Client: The target is an Htaa domain-containing protein from an unclassified Microbacterium.

Target sequence: MTRGLTWGLKRSFRDYVAGIDDGRETADGGARIDGAGFFFPLAHEGEVVRFSGRVALSAYSGLLELRIEDPWVEREGEGWVLTILDPTSRSQPRARLPLCVLTETDSADDGDDGRGFRTLETRLAPSGARLFDGVYVPGSLLDPVRFVGVQPPSEIAAATRG

Starting minibinder: MIHKEVTEEELKKFMKKEGADSTEVINRIEEVKKKQGVKDVTLYLAMVPDDKGNPYLGVKVEFIKDGKVKEEKFSKKMPPQ

Consultant: Every structure and binding effect discussed here is inferred by computation, and none is measured.

Client: What does p.Gln81Ile do to the starting binder?

Consultant: The mutant is predicted to bind more weakly. The substitution replaces a polar amide with a branched hydrocarbon in the binder's C-terminal loop. Neither version has a reliable placement on the target, so contacts cannot explain the drop. The starting design remains the current lead.

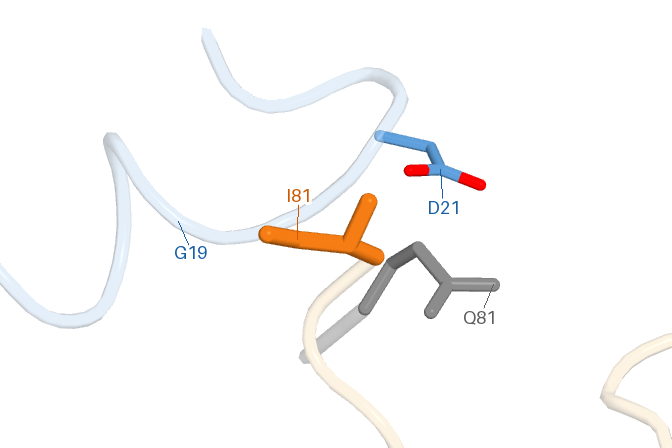
Binder substitution p.Gln81Ile with target Gly19 and Asp21, showing the old side chain in gray, the new one in orange and target residues in blue. The close-ups each come from a single predicted structure, whose polar contacts are dashed; the text follows the consensus of the predictions, so the two can differ.

Client: How about p.Ile2Lys + p.Met78Leu?

Consultant: That pair scores below the current lead. One binder loop trades a hydrophobic side chain for a positive charge, while another trades flexible methionine for branched leucine. The binding arrangement stays uncertain, and the effects of the two substitutions cannot be separated.

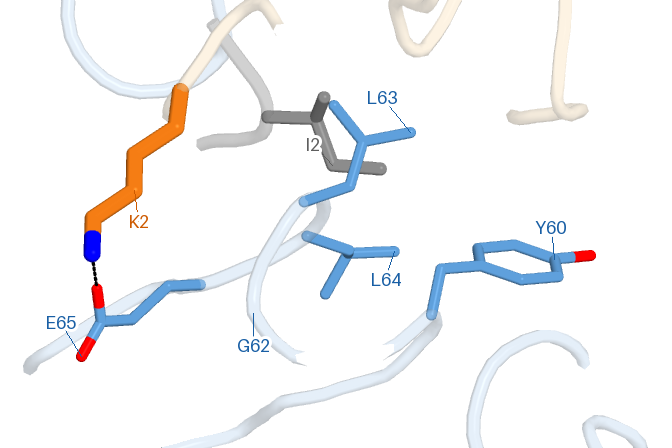
Binder substitution p.Ile2Lys with target Tyr60, Gly62, Leu63, Leu64 and Glu65.

Client: And p.Ile2Met alone?

Consultant: It scores about level with the current lead and is not kept. Methionine leaves this binder loop position hydrophobic while making it longer and more flexible. There is no trustworthy interface to compare before or after.

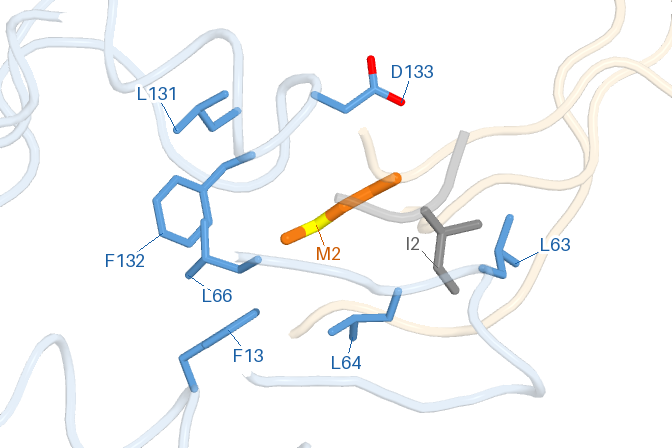
Binder substitution p.Ile2Met with target residues including Phe13, Leu64, Leu66 and Phe132.

Client: What happens with p.Met1Arg + p.Lys73Ala?

Consultant: Weaker binding is predicted. The binder gains a positive side chain at its N-terminus and loses one from its third strand. With the docking still unresolved, neither change can be tied to a particular target partner.

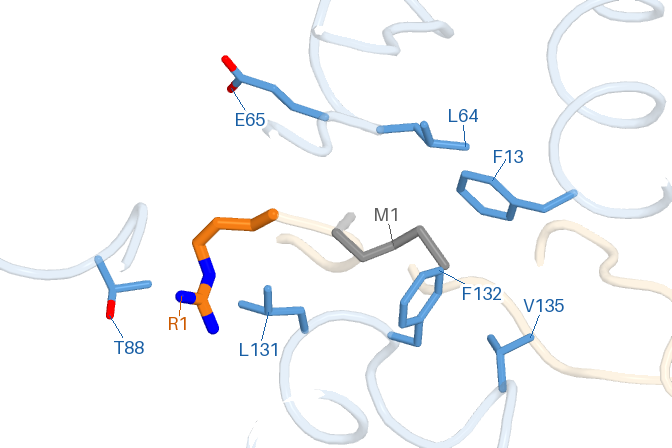
Binder substitution p.Met1Arg with target residues including Phe13, Leu64, Glu65 and Phe132.

Client: Where does p.Leu57Ala land?

Consultant: It scores below the current lead. Alanine removes most of a hydrophobic side chain from the binder's second strand. That could cost packing within the binder or against the target, but the modelled complexes are too uncertain to say.

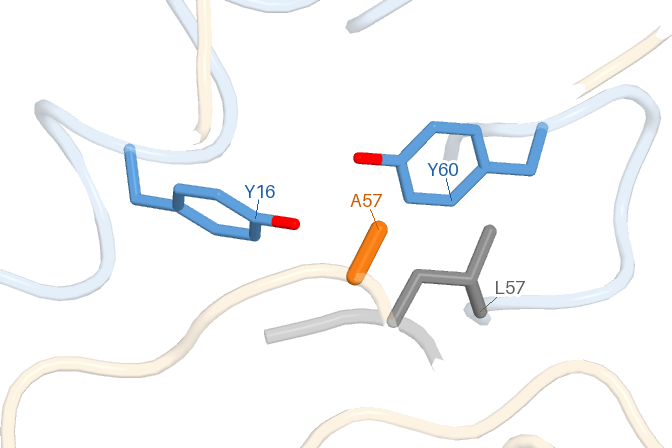
Binder substitution p.Leu57Ala with target Tyr16 and Tyr60.

Client: What about p.Ile2Leu + p.Pro55Asn?

Consultant: This mutant is expected to bind more weakly, so the starting design stays. Leucine shifts the side-chain branch at binder position 2, and asparagine lifts proline's backbone restraint in the second strand. Neither design settles convincingly on the target, which leaves the cause open.

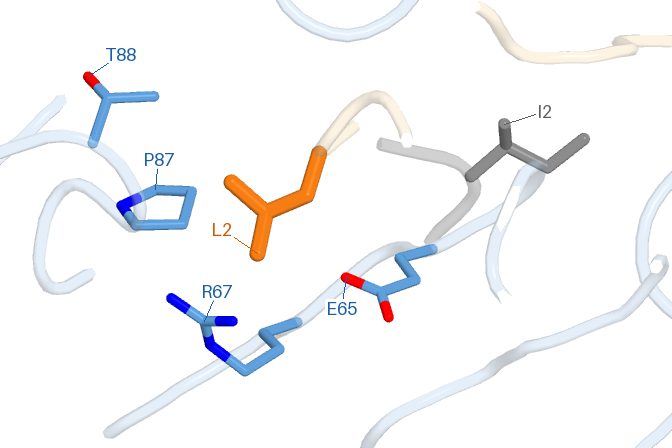
Binder substitution p.Ile2Leu with target Glu65, Arg67, Pro87 and Thr88, the old binder laid onto the new pose.

Client: And p.Leu45Ala + p.Ser75Arg?

Consultant: The mutant is predicted to bind far more tightly and becomes the current lead, carrying both substitutions forward. The binder now has a well-defined position on the target, yet Ala45 in its first strand only grazes target Leu63, and Arg75 in its third strand has no consistent partner.

Those contacts alone do not explain so large a gain. A smaller residue at binder position 45 may let the strand approach the target, or arginine may suit the target's acidic groups, but neither substitution can take the credit alone.

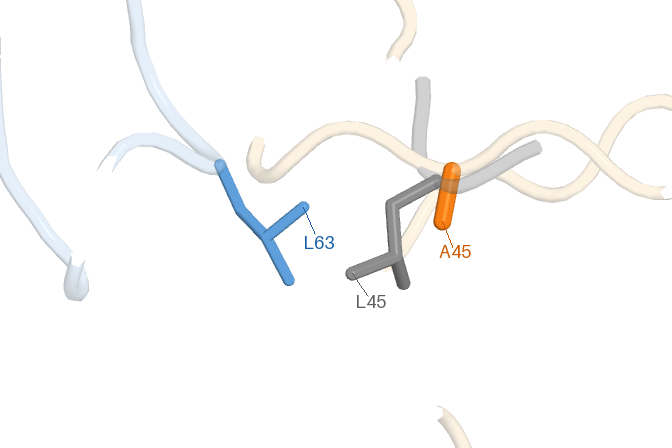
Binder substitution p.Leu45Ala with target Leu63, the old binder laid onto the new pose.

Client: From that lead, what does p.Ile2Thr + p.Gln81Asn do?

Consultant: It scores far below the current lead. Binder Ile2 forms a backbone-to-backbone hydrogen bond with target Glu65 and rests against Glu65, Arg67 and Pro87. The smaller, more polar threonine keeps the bond but gives up that packing.

At the other end, binder Gln81 lies against target Ile20, whereas the shorter asparagine only skims target Gly19, Ile20 and Tyr60. Reduced packing probably explains the loss, though each end's share is unknown.

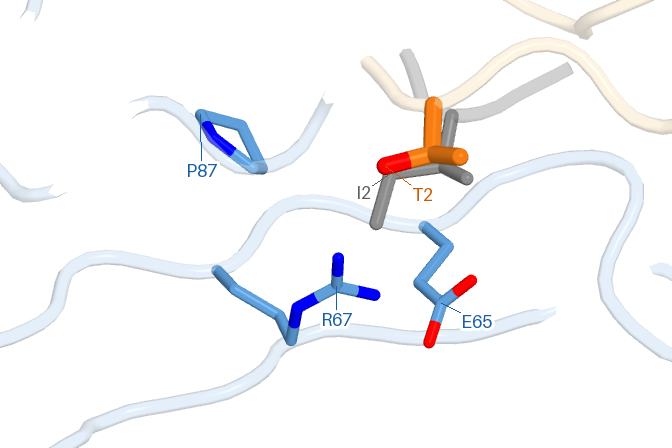
Binder substitution p.Ile2Thr with target Glu65, Arg67 and Pro87.

Client: How does p.Gly58Ile fare?

Consultant: Tighter binding is predicted, and Ile58 joins Ala45 and Arg75 in the current lead. Glycine at this spot in the binder's second strand makes no lasting contact with the target. Isoleucine reaches target Asp133, and binder Lys73 gains a salt bridge to the same aspartate. The added bulk plausibly fills a gap and helps hold the two charges together, so a nonpolar substitution may support a polar interaction nearby.

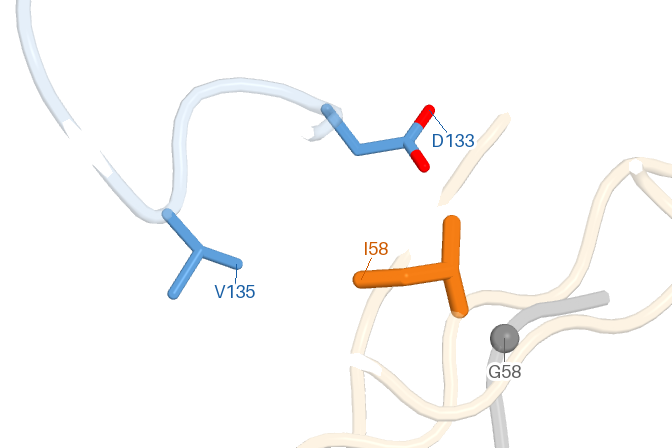
Binder substitution p.Gly58Ile with target Asp133 and Val135.

Client: What comes of p.Lys4Val + p.Ala46Leu?

Consultant: Together they score below the current lead. Binder Lys4 hydrogen-bonds to the backbone of target Ser61 and lies along Gly62 and Leu63. Valine, short and without a side-chain donor, retains only the Leu63 contact. In the binder's first strand, Ala46 brushes target Leu63, and leucine adds only glancing contacts with target Leu131 and Asp133.

The binder's N-terminus is affected too: Met1 exchanges its backbone hydrogen bond to target Leu131 for packing, and Ile2 loses target Arg67. The added nonpolar contact seems not to repay the lost bonds.

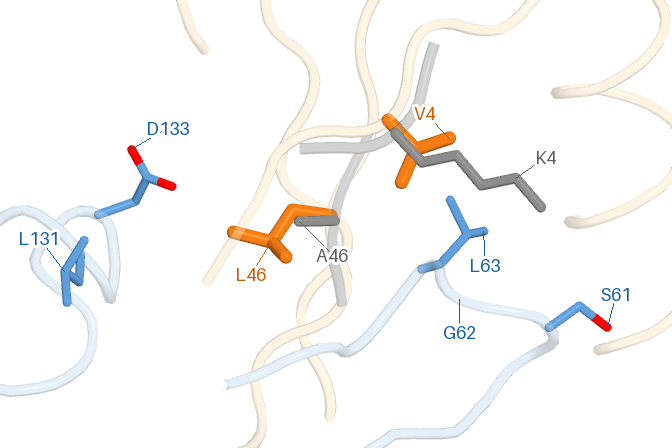
Binder substitutions p.Lys4Val + p.Ala46Leu with target Ser61, Gly62, Leu63, Leu131 and Asp133.

Client: What does p.Gln81Ile do in this background?

Consultant: Predicted binding is essentially unchanged, and the current lead stays. Binder Gln81 touches target Ile20, while isoleucine also covers target Tyr16 and Gly19. The wider contact brings no clear benefit, perhaps because a chain end is mobile. The same substitution scores below the starting design when made there, so its effect appears to depend on the background.

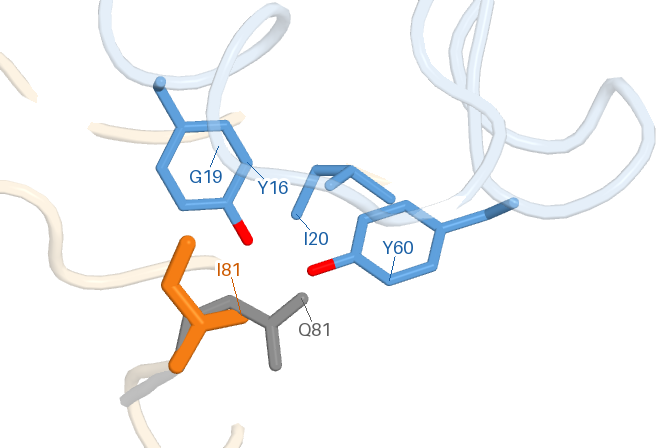
Binder substitution p.Gln81Ile with target Tyr16, Gly19, Ile20 and Tyr60.

Client: And p.Gln81Met?

Consultant: It scores roughly even with the current lead and is not adopted. Methionine likewise extends the contact from target Ile20 to Tyr16 and Gly19. Whether branched or unbranched, a more hydrophobic side chain at the binder's tail seems to add little.

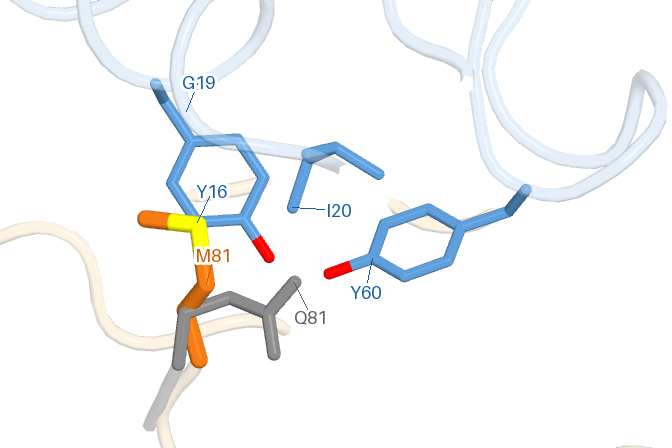
Binder substitution p.Gln81Met with target Tyr16, Gly19, Ile20 and Tyr60.

Client: What is the effect of p.Phe14Ile?

Consultant: The mutant is predicted to bind more weakly. Phe14, in the binder's first helix, sits against both target Tyr60 and Leu63, but isoleucine reaches only Leu63. Since both side chains are hydrophobic, the likely difference is the ring's reach and broad face, which suit an aromatic partner such as tyrosine.

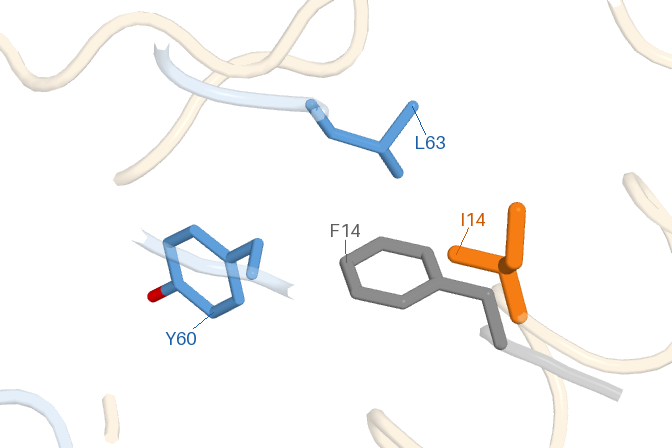
Binder substitution p.Phe14Ile with target Tyr60 and Leu63.

Client: How about p.Gly53Arg?

Consultant: It scores about the same as the current lead, which keeps its glycine. In the binder's second strand, arginine turns a faint contact with target Tyr16 into fuller packing, as its long side chain often can beside an aromatic ring. Meanwhile, binder Met1 loses its contact with target Leu64. The gain and loss may cancel.

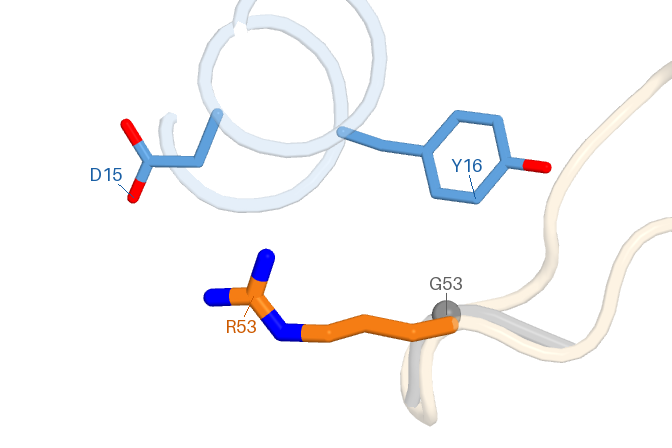
Binder substitution p.Gly53Arg with target Asp15 and Tyr16.

Client: What happens with p.Val6Glu + p.Asp50Gln?

Consultant: Far weaker binding is predicted. In the current lead, binder loop residue Val6 lightly touches target Leu63, and first-strand Asp50 just reaches target Val135 and Tyr136. The mutant adds a negative charge at one site, removes one at the other, and can no longer be placed reliably on the target. This pair alone cannot show which change matters.

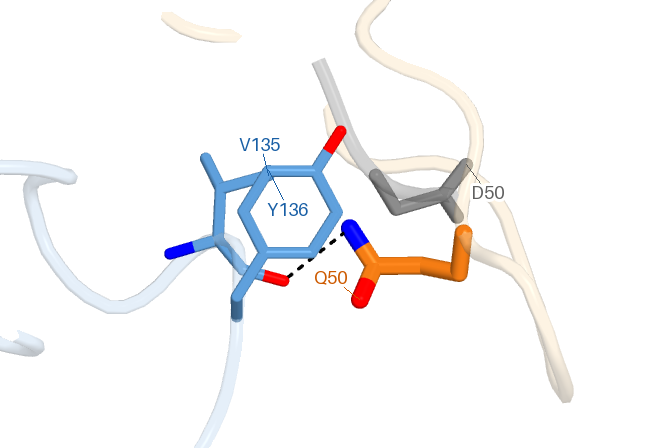
Binder substitution p.Asp50Gln with target Val135 and Tyr136.

Client: And p.Lys4Leu + p.Ile58His?

Consultant: That mutant scores far below the current lead. Leucine at binder position 4 keeps target Leu63 but loses lysine's contact with Gly62 and its hydrogen bond to Ser61. Binder His58 lies against target Asp133 as isoleucine does, yet two neighbouring interactions disappear: the salt bridge from binder Lys73, and a hydrogen bond that binder Arg75 makes to the Asp133 backbone in the current lead. Losing polar anchors on two target loops probably explains the drop, though the blame cannot be divided.

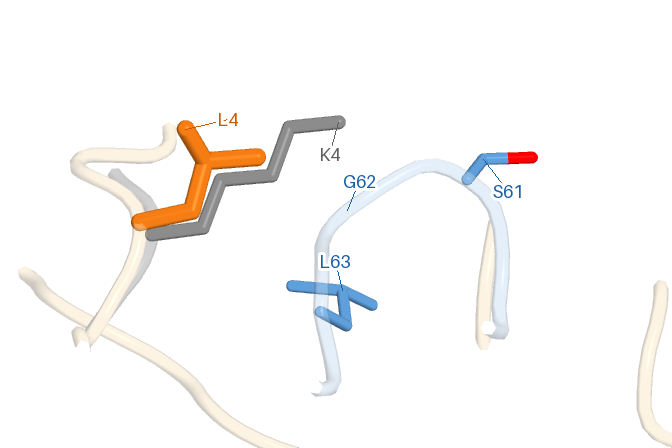
Binder substitution p.Lys4Leu with target Ser61, Gly62 and Leu63.

Client: What does p.Val6Glu do by itself?

Consultant: It is predicted to bind far more weakly. Binder Val6 has only a marginal contact with target Leu63, yet with glutamate the whole binder loses its defined placement. This substitution is therefore sufficient for a large loss without p.Asp50Gln, whose own effect remains unknown. So faint a contact hardly explains the result. A charge may be costly in these nonpolar surroundings, or it may disturb the binder's N-terminal loop.

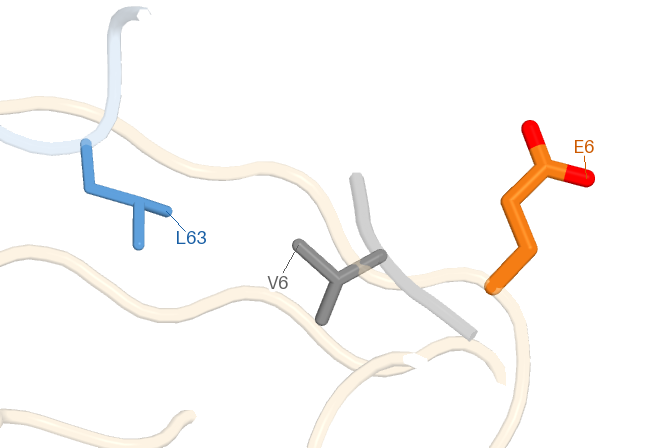
Binder substitution p.Val6Glu with target Leu63, the mutant laid onto the earlier design's pose.

Client: How does p.Val6Leu + p.Ala46Asp compare?

Consultant: It scores below the current lead. Binder Val6 and Ala46 each graze target Leu63. Leu6 stays hydrophobic but makes no persistent target contact, while Asp46 puts a negative charge close to target Asp133. Repulsion between the carboxylates is a reasonable explanation, although the leucine may contribute.

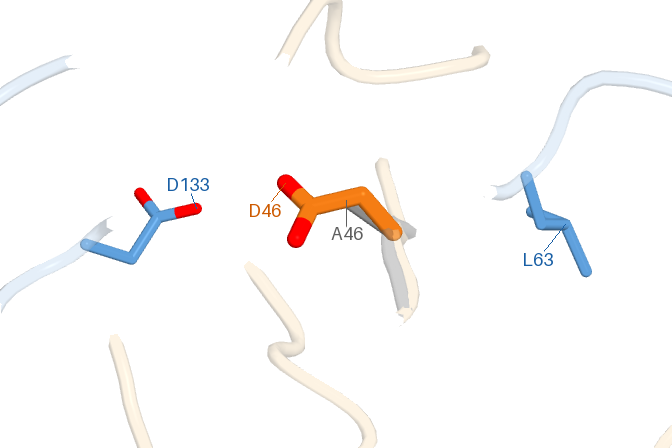
Binder substitution p.Ala46Asp with target Leu63 and Asp133.

Client: Which design comes out best overall?

Consultant: The one carrying p.Leu45Ala + p.Gly58Ile + p.Ser75Arg. It is predicted to bind far more tightly than the starting design, with a confidently modelled interface.

Its sequence is: MIHKEVTEEELKKFMKKEGADSTEVINRIEEVKKKQGVKDVTLYAAMVPDDKGNPYLIVKVEFIKDGKVKEEKFRKKMPPQ

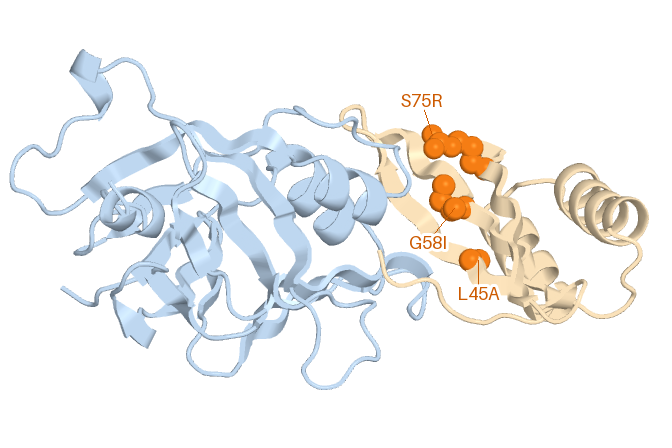
The whole final complex, with the target in pale blue, the binder in pale orange and the side chains that differ from the start as orange spheres.

Client: So what does this target want from a binder?

Consultant: The predictions favor an N-terminal segment that combines hydrophobic packing with hydrogen bonds. Binder Met1 nestles among target Phe13, Leu64, Glu65, Leu66 and Phe132 and bonds to the backbone of Leu131. Binder Ile2 pairs with the backbone of target Glu65 and supplies nonpolar bulk against Arg67 and Pro87. Polar residues follow, with binder His3 bonding to target Asp133 and binder Lys4 to the backbone of target Ser61.

Over target Tyr60 and Leu63, they favor large nonpolar side chains: the ring of binder Phe14, along with binder Met47, which also pairs with the Leu63 backbone. Around target Asp133, they favor isoleucine at binder position 58, accompanied by the positive Lys73 and Arg75. Arg75 and the small Ala45 are supported only as a pair.

Binder Val48, Pro49 and Asp51 extend the modelled interface across target Phe13, Tyr16, Val135 and Tyr136, and binder Glu18 meets target Tyr60, though no mutant tests those binder positions.

The clearest things to avoid are glutamate at binder position 6 and trading Phe14's ring for isoleucine. Paired substitutions also caution against an acid at 46, threonine at 2, an aliphatic residue at 4 and histidine at 58. Extra packing from binder positions 53 or 81 brings no predicted gain, so the predictions favor preserving the N-terminal contacts and the network around target Asp133 over enlarging the interface there.